The target was the ZSWIM1/3 RNaseH-like domain-containing protein from Nasonia vitripennis.

Target sequence: MMDKTKKQIIPQDLYNAFNENKDKYGNDIEAAIQLLKTKYEAKVEILEENSEFQGMYFSIPEMRQNMSKYPEVVCVESTYKIFNLRFSLMLFVIEDGEGRSQIVGVGILVSESRPIVKWLMECFKEDNLEAVKKTRGFISDKDLTERSVIREVFDWARLFICQFHTLRIFDREICPTKMKITKEEKENALRCLDSMVKSSYQMDYDNAHSKFISTAPKVIKDYFIKNWQDITDEWVKFKIFNLN

Starting minibinder sequence: NEELRELLKKAKEKAAEGGFTDEVRELLEEVNEKIGGKMDAMTAIEILFKLFDGEASLDKAEEILEKYV

Computed backbone of the complex, before any changes:
Amino acid sequence: MMDKTKKQIIPQDLYNAFNENKDKYGNDIEAAIQLLKTKYEAKVEILEENSEFQGMYFSIPEMRQNMSKYPEVVCVESTYKIFNLRFSLMLFVIEDGEGRSQIVGVGILVSESRPIVKWLMECFKEDNLEAVKKTRGFISDKDLTERSVIREVFDWARLFICQFHTLRIFDREICPTKMKITKEEKENALRCLDSMVKSSYQMDYDNAHSKFISTAPKVIKDYFIKNWQDITDEWVKFKIFNLN
Amino acid sequence: NEELRELLKKAKEKAAEGGFTDEVRELLEEVNEKIGGKMDAMTAIEILFKLFDGEASLDKAEEILEKYV
């Protein structure tokens, strides 16, 4: 189809057909799709509803190779409309043999509704079908929608809460005005909770927990005991990385 | 710009240590502020690729942002 001797008729017809597809979702999305496919050799999946863009999943060959090599624990990281973009980014991340974080899948979503998130998780699963069977655990935030979808799509794997989100929930829920505590009482409690989250051994956890119980106001202790103390294997570092 | 390069350097080091954390996000928001708040979706994706690529140099991250300077 590369007959240059008929350039005016044949090239214009091809150009018109190509341009119709390029404008379907808006210029920035269609430009991103073309760049991903041509520069990065990306595998791209698109979700539409009523001919409108709802989401994109993509991976590049290096991502799939890394997922195959280090499939045991996958982190799902969500970036709610970072940089004032009209999309959320959702990243699948693993840790390689040198302890470095590596992206192994990317979602670009108009919203984080359950159907769109489920579609994204299915794309990641299908993109890495053999590797994900070896996945023993997922790490995500405490968001009910994301966690519900991960439990449905990856029902053989354990689900843990990421440290960043755990600490952010503590910061949000331990509220001085609602709990009638001082700012210093909050900060002291958060330091103890941070030490518990980041514990490398049971004794580190027990020491931080004991200090927390002995120094925190009752209202903070009651919140922790009610919501967190019974699920430490989902958010305490050494318990997450003791997958058997 | 050398200030932009230092922000990218910090972001790359922190991403390698802990993935996409609050600190990495805040550093990238500072990068976006330095370029006038103009980062589009594909630029954000390409920057993330360079931050998580242990083999990529900061020069390539700077190249991606040149269109905004």
């Amino acid at each position: 189809m590369m007959d240059k001797t008929k350039k005016q008729i044949i090239p214009q017809d091809l150009y018109n057909a190509f341009n119709e597809n390029k404008d379907k979702y808006g210029n920035d999305i269609e430009a991103a799709i073309q760049l991903l496919k041509t520069k990065y050799e990306a595998k791209v999946e698109i979700l539409e509803e009523n001919s409108e863009f709802q989401g994109m999943y993509f991976s590049i060959p290096e991502m799939r190779q890394n997922m195959s090599k280090y499939p045991e624990v996958v982190c799902v990281e969500s970036t709610y409309k970072i940089f004032n973009l009209r999309f959320s980014l959702m990243l699948f991340v693993i840790e390689d043999g040198e302890g470095r974080s590596q992206i192994v899948g990317v979602g670009i979503l108009v919203s984080e509704s359950r159907p769109i998130v489920k579609w994204l998780m299915e794309c990641f699963k299908e993109d890495n079908l053999e590797a994900v069977k070896k996945t023993r655990g997922f790490i995500s935030d405490k968001d009910l929608t994301e966690r519900s979808v991960i439990r449905e799509v990856f029902d053989w794997a354990r689900l843990f809460i990421c440290q960043f989100h755990t600490l952010r929930i503590f910061d949000r829920e331990i509220c001085p005005t609602k709990m009638k505590i001082t700012k210093e009482e909050k900060e002291n409690a958060l330091r103890c909770l941070d030490s518990m989250v980041k514990s490398s051994y049971q004794m580190d956890y027990d020491n931080a927990h004991s200090k927390f119980i002995s120094t925190a106001p009752k209202v903070i202790k009651d919140y922790f005991i009610k919501n967190w103390q019974d699920i430490t294997d989902e958010w305490v570092k050494f318990k997450i990385f003791n997958l058997n | 710009n050398e200030e932009l390069r230092e922000l990218l350097k910090k972001a790359k080091e922190k991403a390698a240590e802990g993935g996409f954390t609050d600190e990495v996000r805040e550093l990238l928001e500072e990068v976006n502020e330095k370029i006038g708040g103009k980062m589009d979706a594909m630029t954000a994706i390409e920057i993330l690729f360079k931050l998580f690529d242990g083999e990529a140099s900061l020069d390539k991250a700077e190249e991606i942002l040149e269109k905004y300077v």

All structures and binding effects described here were computed, and confirming them would take experiments.

The first candidate, A44→L, was computed to be favorable and became the parent sequence. In the binder's third helix, both alanine and leucine lay against target F83, although binder A41 lost its contact with target L85 after the swap. The larger side chain probably covered the aromatic ring more fully.

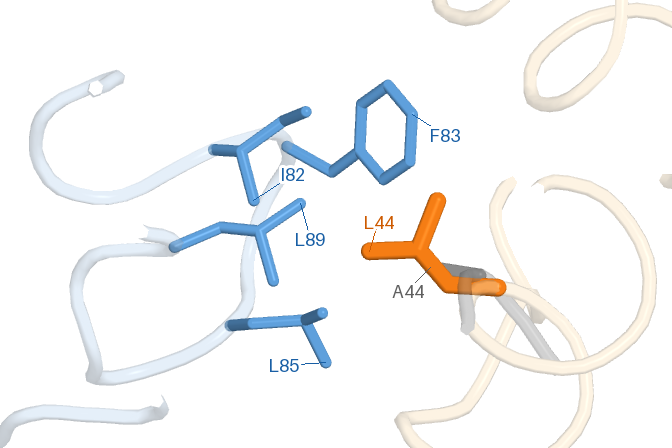
A44→L beside target I82, F83, L85 and L89, with the old side chain gray, the new one orange and target residues blue. Here and below, any dashes link polar atoms that lie close in one sampled model; the discussion ignores those that don't recur across predictions.

Pairing R25→F with E46→D was computed to be strongly unfavorable. In the parent sequence, R25 in the second helix hydrogen-bonded to target T79 and rested on I82, while E46 in the third formed a salt bridge with target K39 and a hydrogen bond with Y40. The candidate could not be placed reliably, so its contacts were unknown.

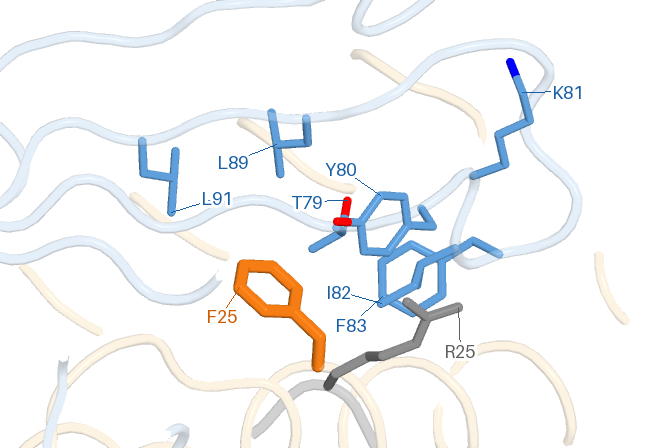
R25→F among target T79, I82, F83 and L89.

On its own, R25→F was predicted to be unfavorable. The ring met target T79 and L89 but could not replace arginine's hydrogen bond, and the binder shifted, taking its F52 off target I103. The milder penalty suggested that E46→D had added harm in the pair, perhaps because aspartate was too short to reach glutamate's partners.

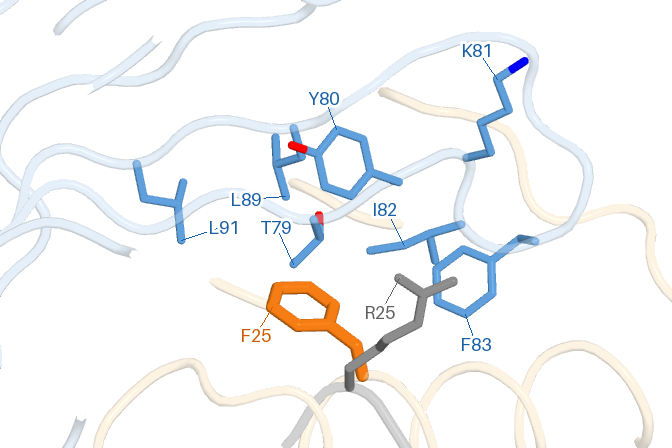
R25→F with target T79, I82, L89 and L91.

Together, A41→I and F49→I were computed to be favorable, and both third-helix swaps were carried forward. Where A41 had touched target F87, isoleucine also reached D28, I29 and I108. At binder position 49, the smaller side chain kept target Y40 and exchanged F58 and M63 for I60. Broader packing at position 41 was a plausible cause, but neither swap was tested alone.

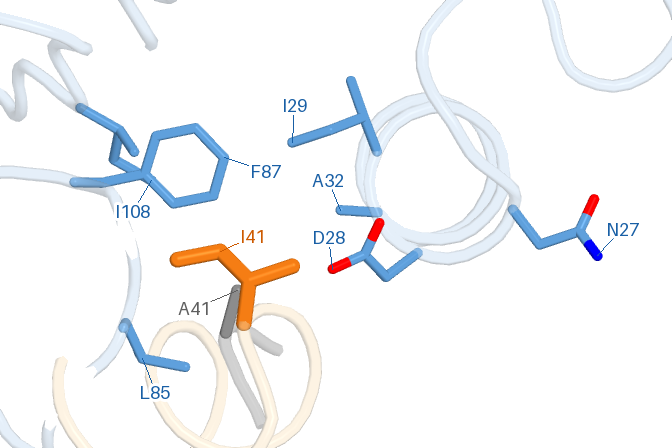
A41→I near target D28, I29, F87 and I108.

The swap D22→S came out neutral in the calculation and was not kept. Aspartate in the binder's second helix had formed a salt bridge with target R168, whereas serine only grazed target F164. That bridge apparently contributed little, as is common for charge pairs exposed to water.

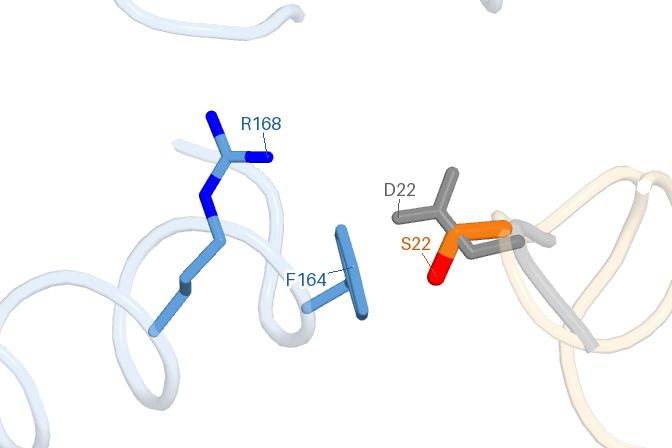
D22→S beside target F164 and R168.

For G18→D with D40→Q, the prediction was unfavorable. Binder position 18, in the first helix, brushed target S101 before and after, while loop position 40 traded a faint contact with target L85 for one with D28. These marginal contacts did not explain the result.

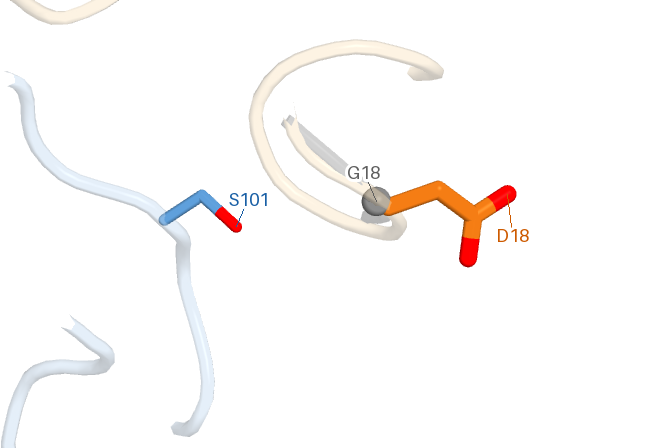
G18→D next to target S101.

A single swap, I45→K, was computed to be highly unfavorable. The third-helix isoleucine had nestled among target L36, F58 and I108, and no dependable arrangement emerged with lysine. Burying a charge in that hydrophobic patch was the likely cost.

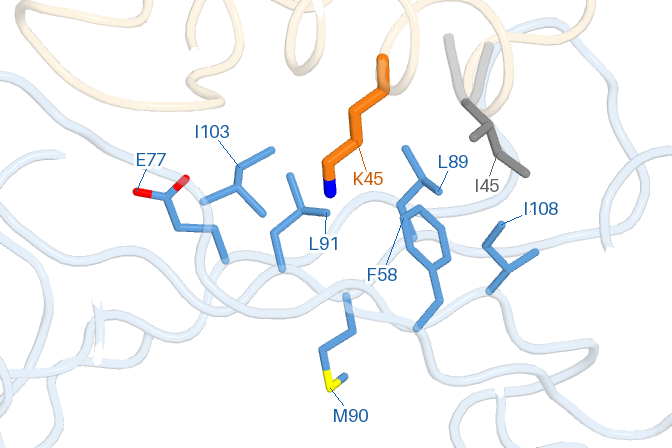
I45→K overlaid on the parent sequence's pose, near target F58, L89 and I108.

The candidate carrying F52→Q and S57→G was computed to be favorable and became the new parent sequence. At the end of the third helix, F52 had lain across target S101, Q102 and I103. Glutamine stayed against I103 and added a hydrogen bond to its backbone, which may have suited this strand better than a ring did. Binder position 57, in the fourth helix, made no lasting contact either way, though an indirect contribution could not be excluded.

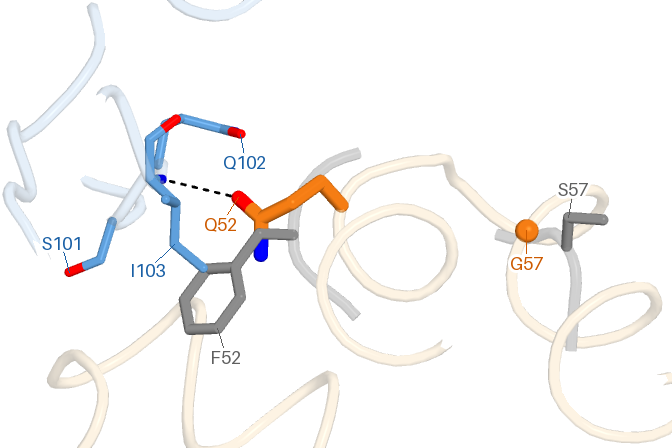
F52→Q and S57→G, with target S101, Q102 and I103.

Combining A16→L with I45→F gave an unfavorable prediction. A16, in the first helix, had touched target R100 and shared a backbone hydrogen bond with S101, and leucine kept neither. Binder F45 retained target L36 and F58, lost I108, and reached Y40, M63 and V106. Either the lost backbone pairing or the bulkier ring could have been responsible.

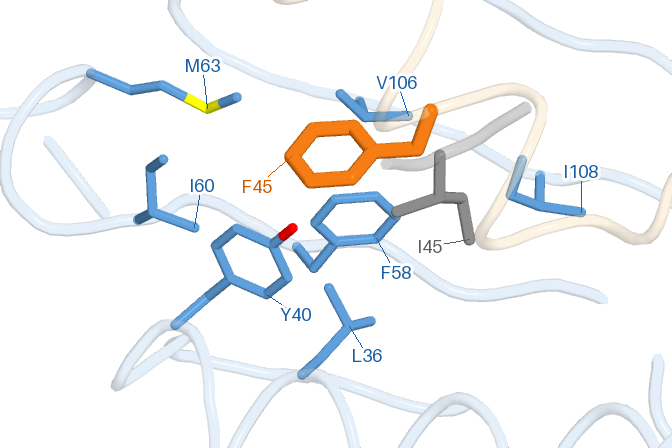
I45→F among target L36, Y40, F58, M63 and V106.

With K60→E as its partner, I45→F was again computed to be unfavorable. The ring kept isoleucine's neighbors and added target A32 and M56, while binder position 60, in the fourth helix, had no persistent contact before or after. Touching more residues did not appear to mean a better fit, although the charge reversal may also have mattered.

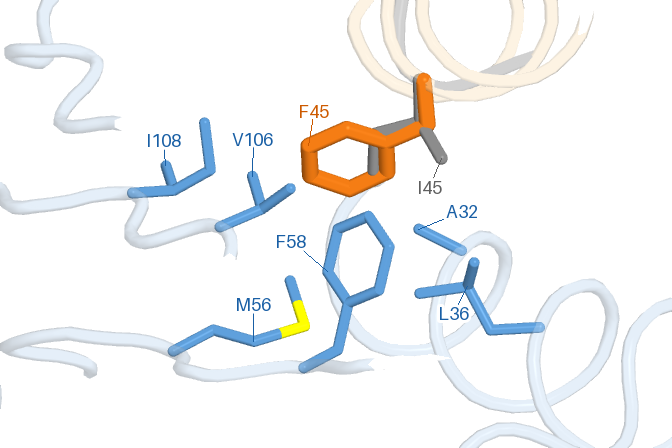
I45→F with target A32, L36, M56, F58 and I108.

The loop swap F20→R was predicted to be very unfavorable. Phenylalanine had sat against target I82, L89 and L91 while its backbone hydrogen-bonded to E77. Arginine merely skimmed target S101 and F164, and the binder moved, losing the backbone bond from its A16 and the contacts of its L28 and E29 with target F83. The ring seemed to be a hydrophobic anchor that positioned the neighboring helices.

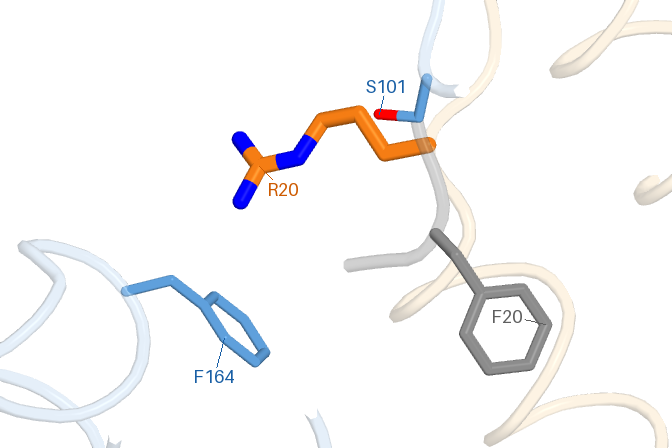
F20→R near target S101 and F164, with the earlier binder overlaid on the new pose.

A strongly unfavorable prediction followed E29→F with M39→I. In the second helix, E29 had leaned on target F83 and hydrogen-bonded to its backbone, whereas phenylalanine lay on I82. Binder loop position 39 touched target F83 with either side chain. The binder shifted and lost the backbone hydrogen bonds of its A16, G19 and F20, possibly because glutamate had helped hold it in register, but the two swaps were not separated.

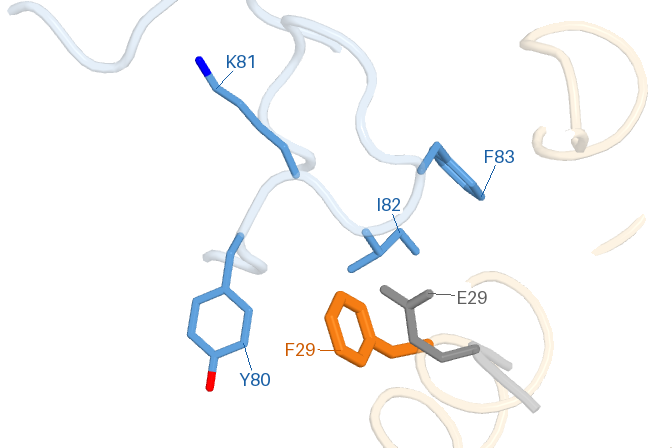
E29→F beside target Y80, K81, I82 and F83.

E17→R, in the first helix, was computed to be unfavorable. Both side chains made only glancing contact with target S101. Farther away, binder I41 lost target F87, but the local contacts offered no clear explanation.

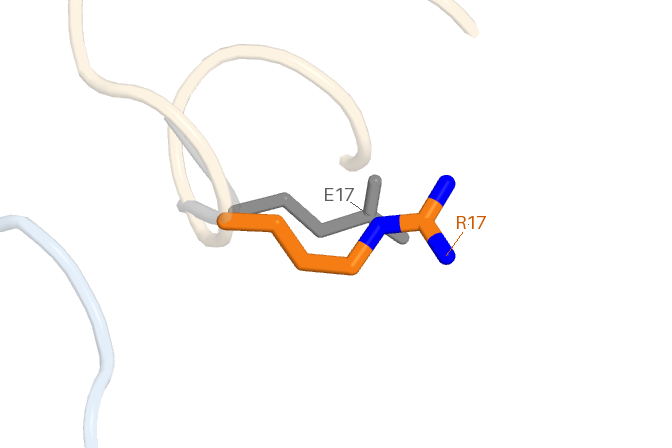
E17→R, with no target residue close enough to be drawn.

The swaps M42→W and I45→Y were jointly computed to be very unfavorable. M42, in the third helix, had rested on target A31, A32 and L35, next to the patch held by binder I45. The candidate yielded no trustworthy complex, perhaps because two large aromatics overcrowded this face of the helix.

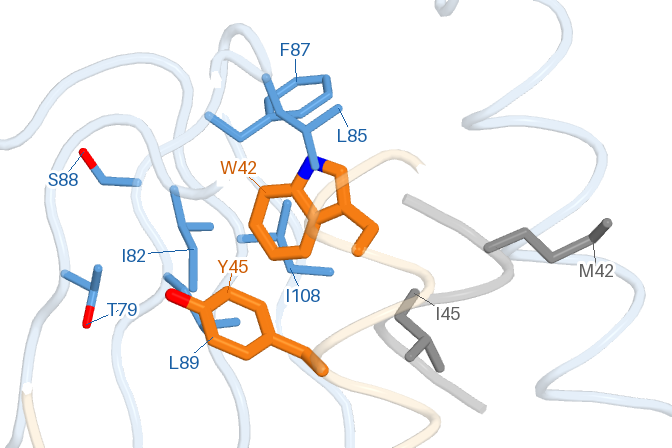
M42→W and I45→Y overlaid on the parent sequence's pose, with target I82, F87, L89 and I108.

When E13→V accompanied I45→T, the computed effect was unfavorable. Valine gave up a faint first-helix contact with target R100. Threonine held target F58 but lost L36 and I108, suggesting that a smaller, more polar side chain underfilled the patch, though its share of the penalty was not isolated.

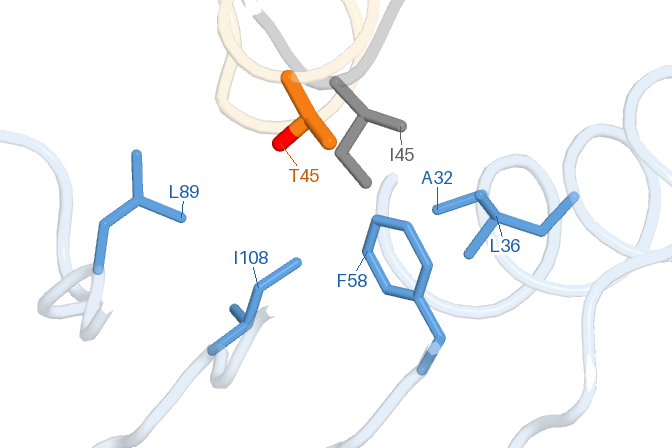
I45→T near target L36, F58 and I108.

I45→F plus E46→A was computed to be strongly unfavorable. Binder E46 had contacted target L35, K39 and Y40, and alanine could supply neither its salt bridge nor its hydrogen bond. No reliable placement was found. The penalty exceeded those of the other I45→F candidates, again hinting that the glutamate mattered.

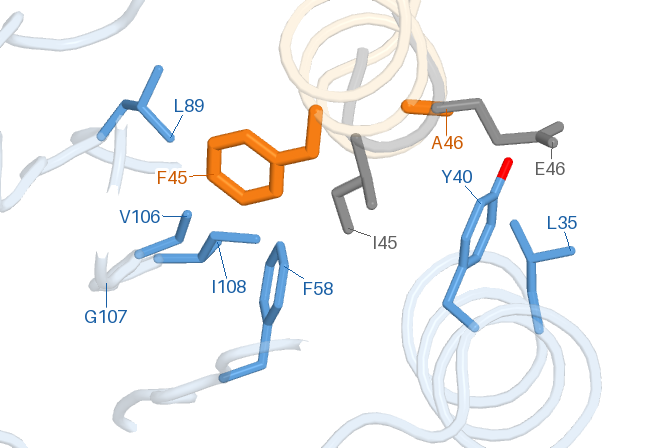
I45→F and E46→A overlaid on the parent sequence's pose, near target L35, Y40, F58 and I108.

For G19→H with I49→L, the prediction was highly unfavorable. Loop residue G19 had hydrogen-bonded through its backbone to target S101. Histidine lay against target F164 instead, binder G18 took over the bond, and binder F20 lost its bond to target E77. Leucine at position 49 kept target Y40 but lost I60. The loop may have needed glycine's flexibility, although either swap could have contributed.

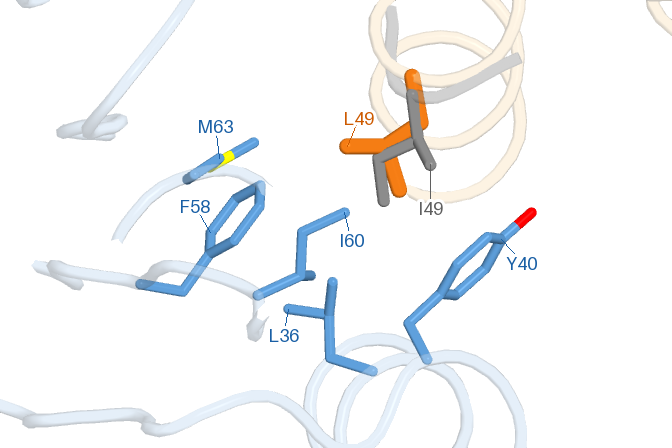
I49→L among target L36, Y40, F58, I60 and M63.

The best design carried A41→I, A44→L, F49→I, F52→Q and S57→G, and was computed to be far more favorable than the start.

Final sequence: NEELRELLKKAKEKAAEGGFTDEVRELLEEVNEKIGGKMDIMTLIEILIKLQDGEAGLDKAEEILEKYV

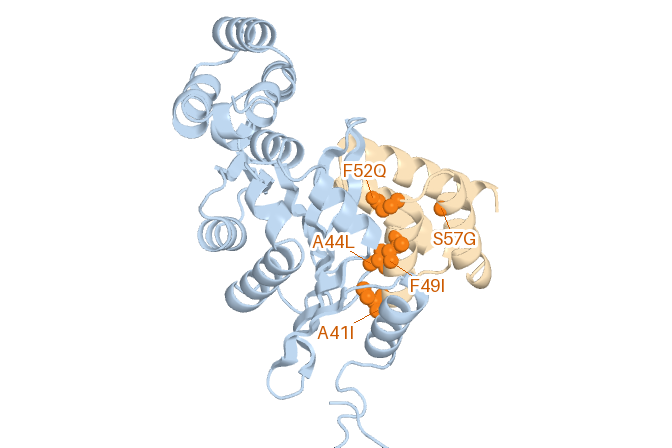
The final complex, with the target pale blue, the binder pale orange and side chains that differ from the start as orange spheres.

Overall, the predictions favored a binder with an aliphatic third-helix face: I41 against target F87 and I108, M42 against A31, A32 and L35, L44 against F83, I45 against L36, F58 and I108, and I49 against Y40 and I60. They also favored a hydrophobic ring at binder position 20, with small A16 and G19 nearby making backbone hydrogen bonds to target S101. The preferred polar side chains had specific partners: binder E29 and Q52 at the backbones of target F83 and I103, respectively, binder E46 at target K39 and Y40, and binder R25 along target T79 and I82. Binder D22, by contrast, could give up its salt bridge at little predicted cost.

The clearest things to avoid were a positive charge at binder position 20 or 45, followed by R25→F and E17→R. Evidence from paired swaps also argued, less firmly, against aromatics at 29, 42 or 45, threonine at 45, a shorter side chain at 46, and added bulk at 16, 18 or 19.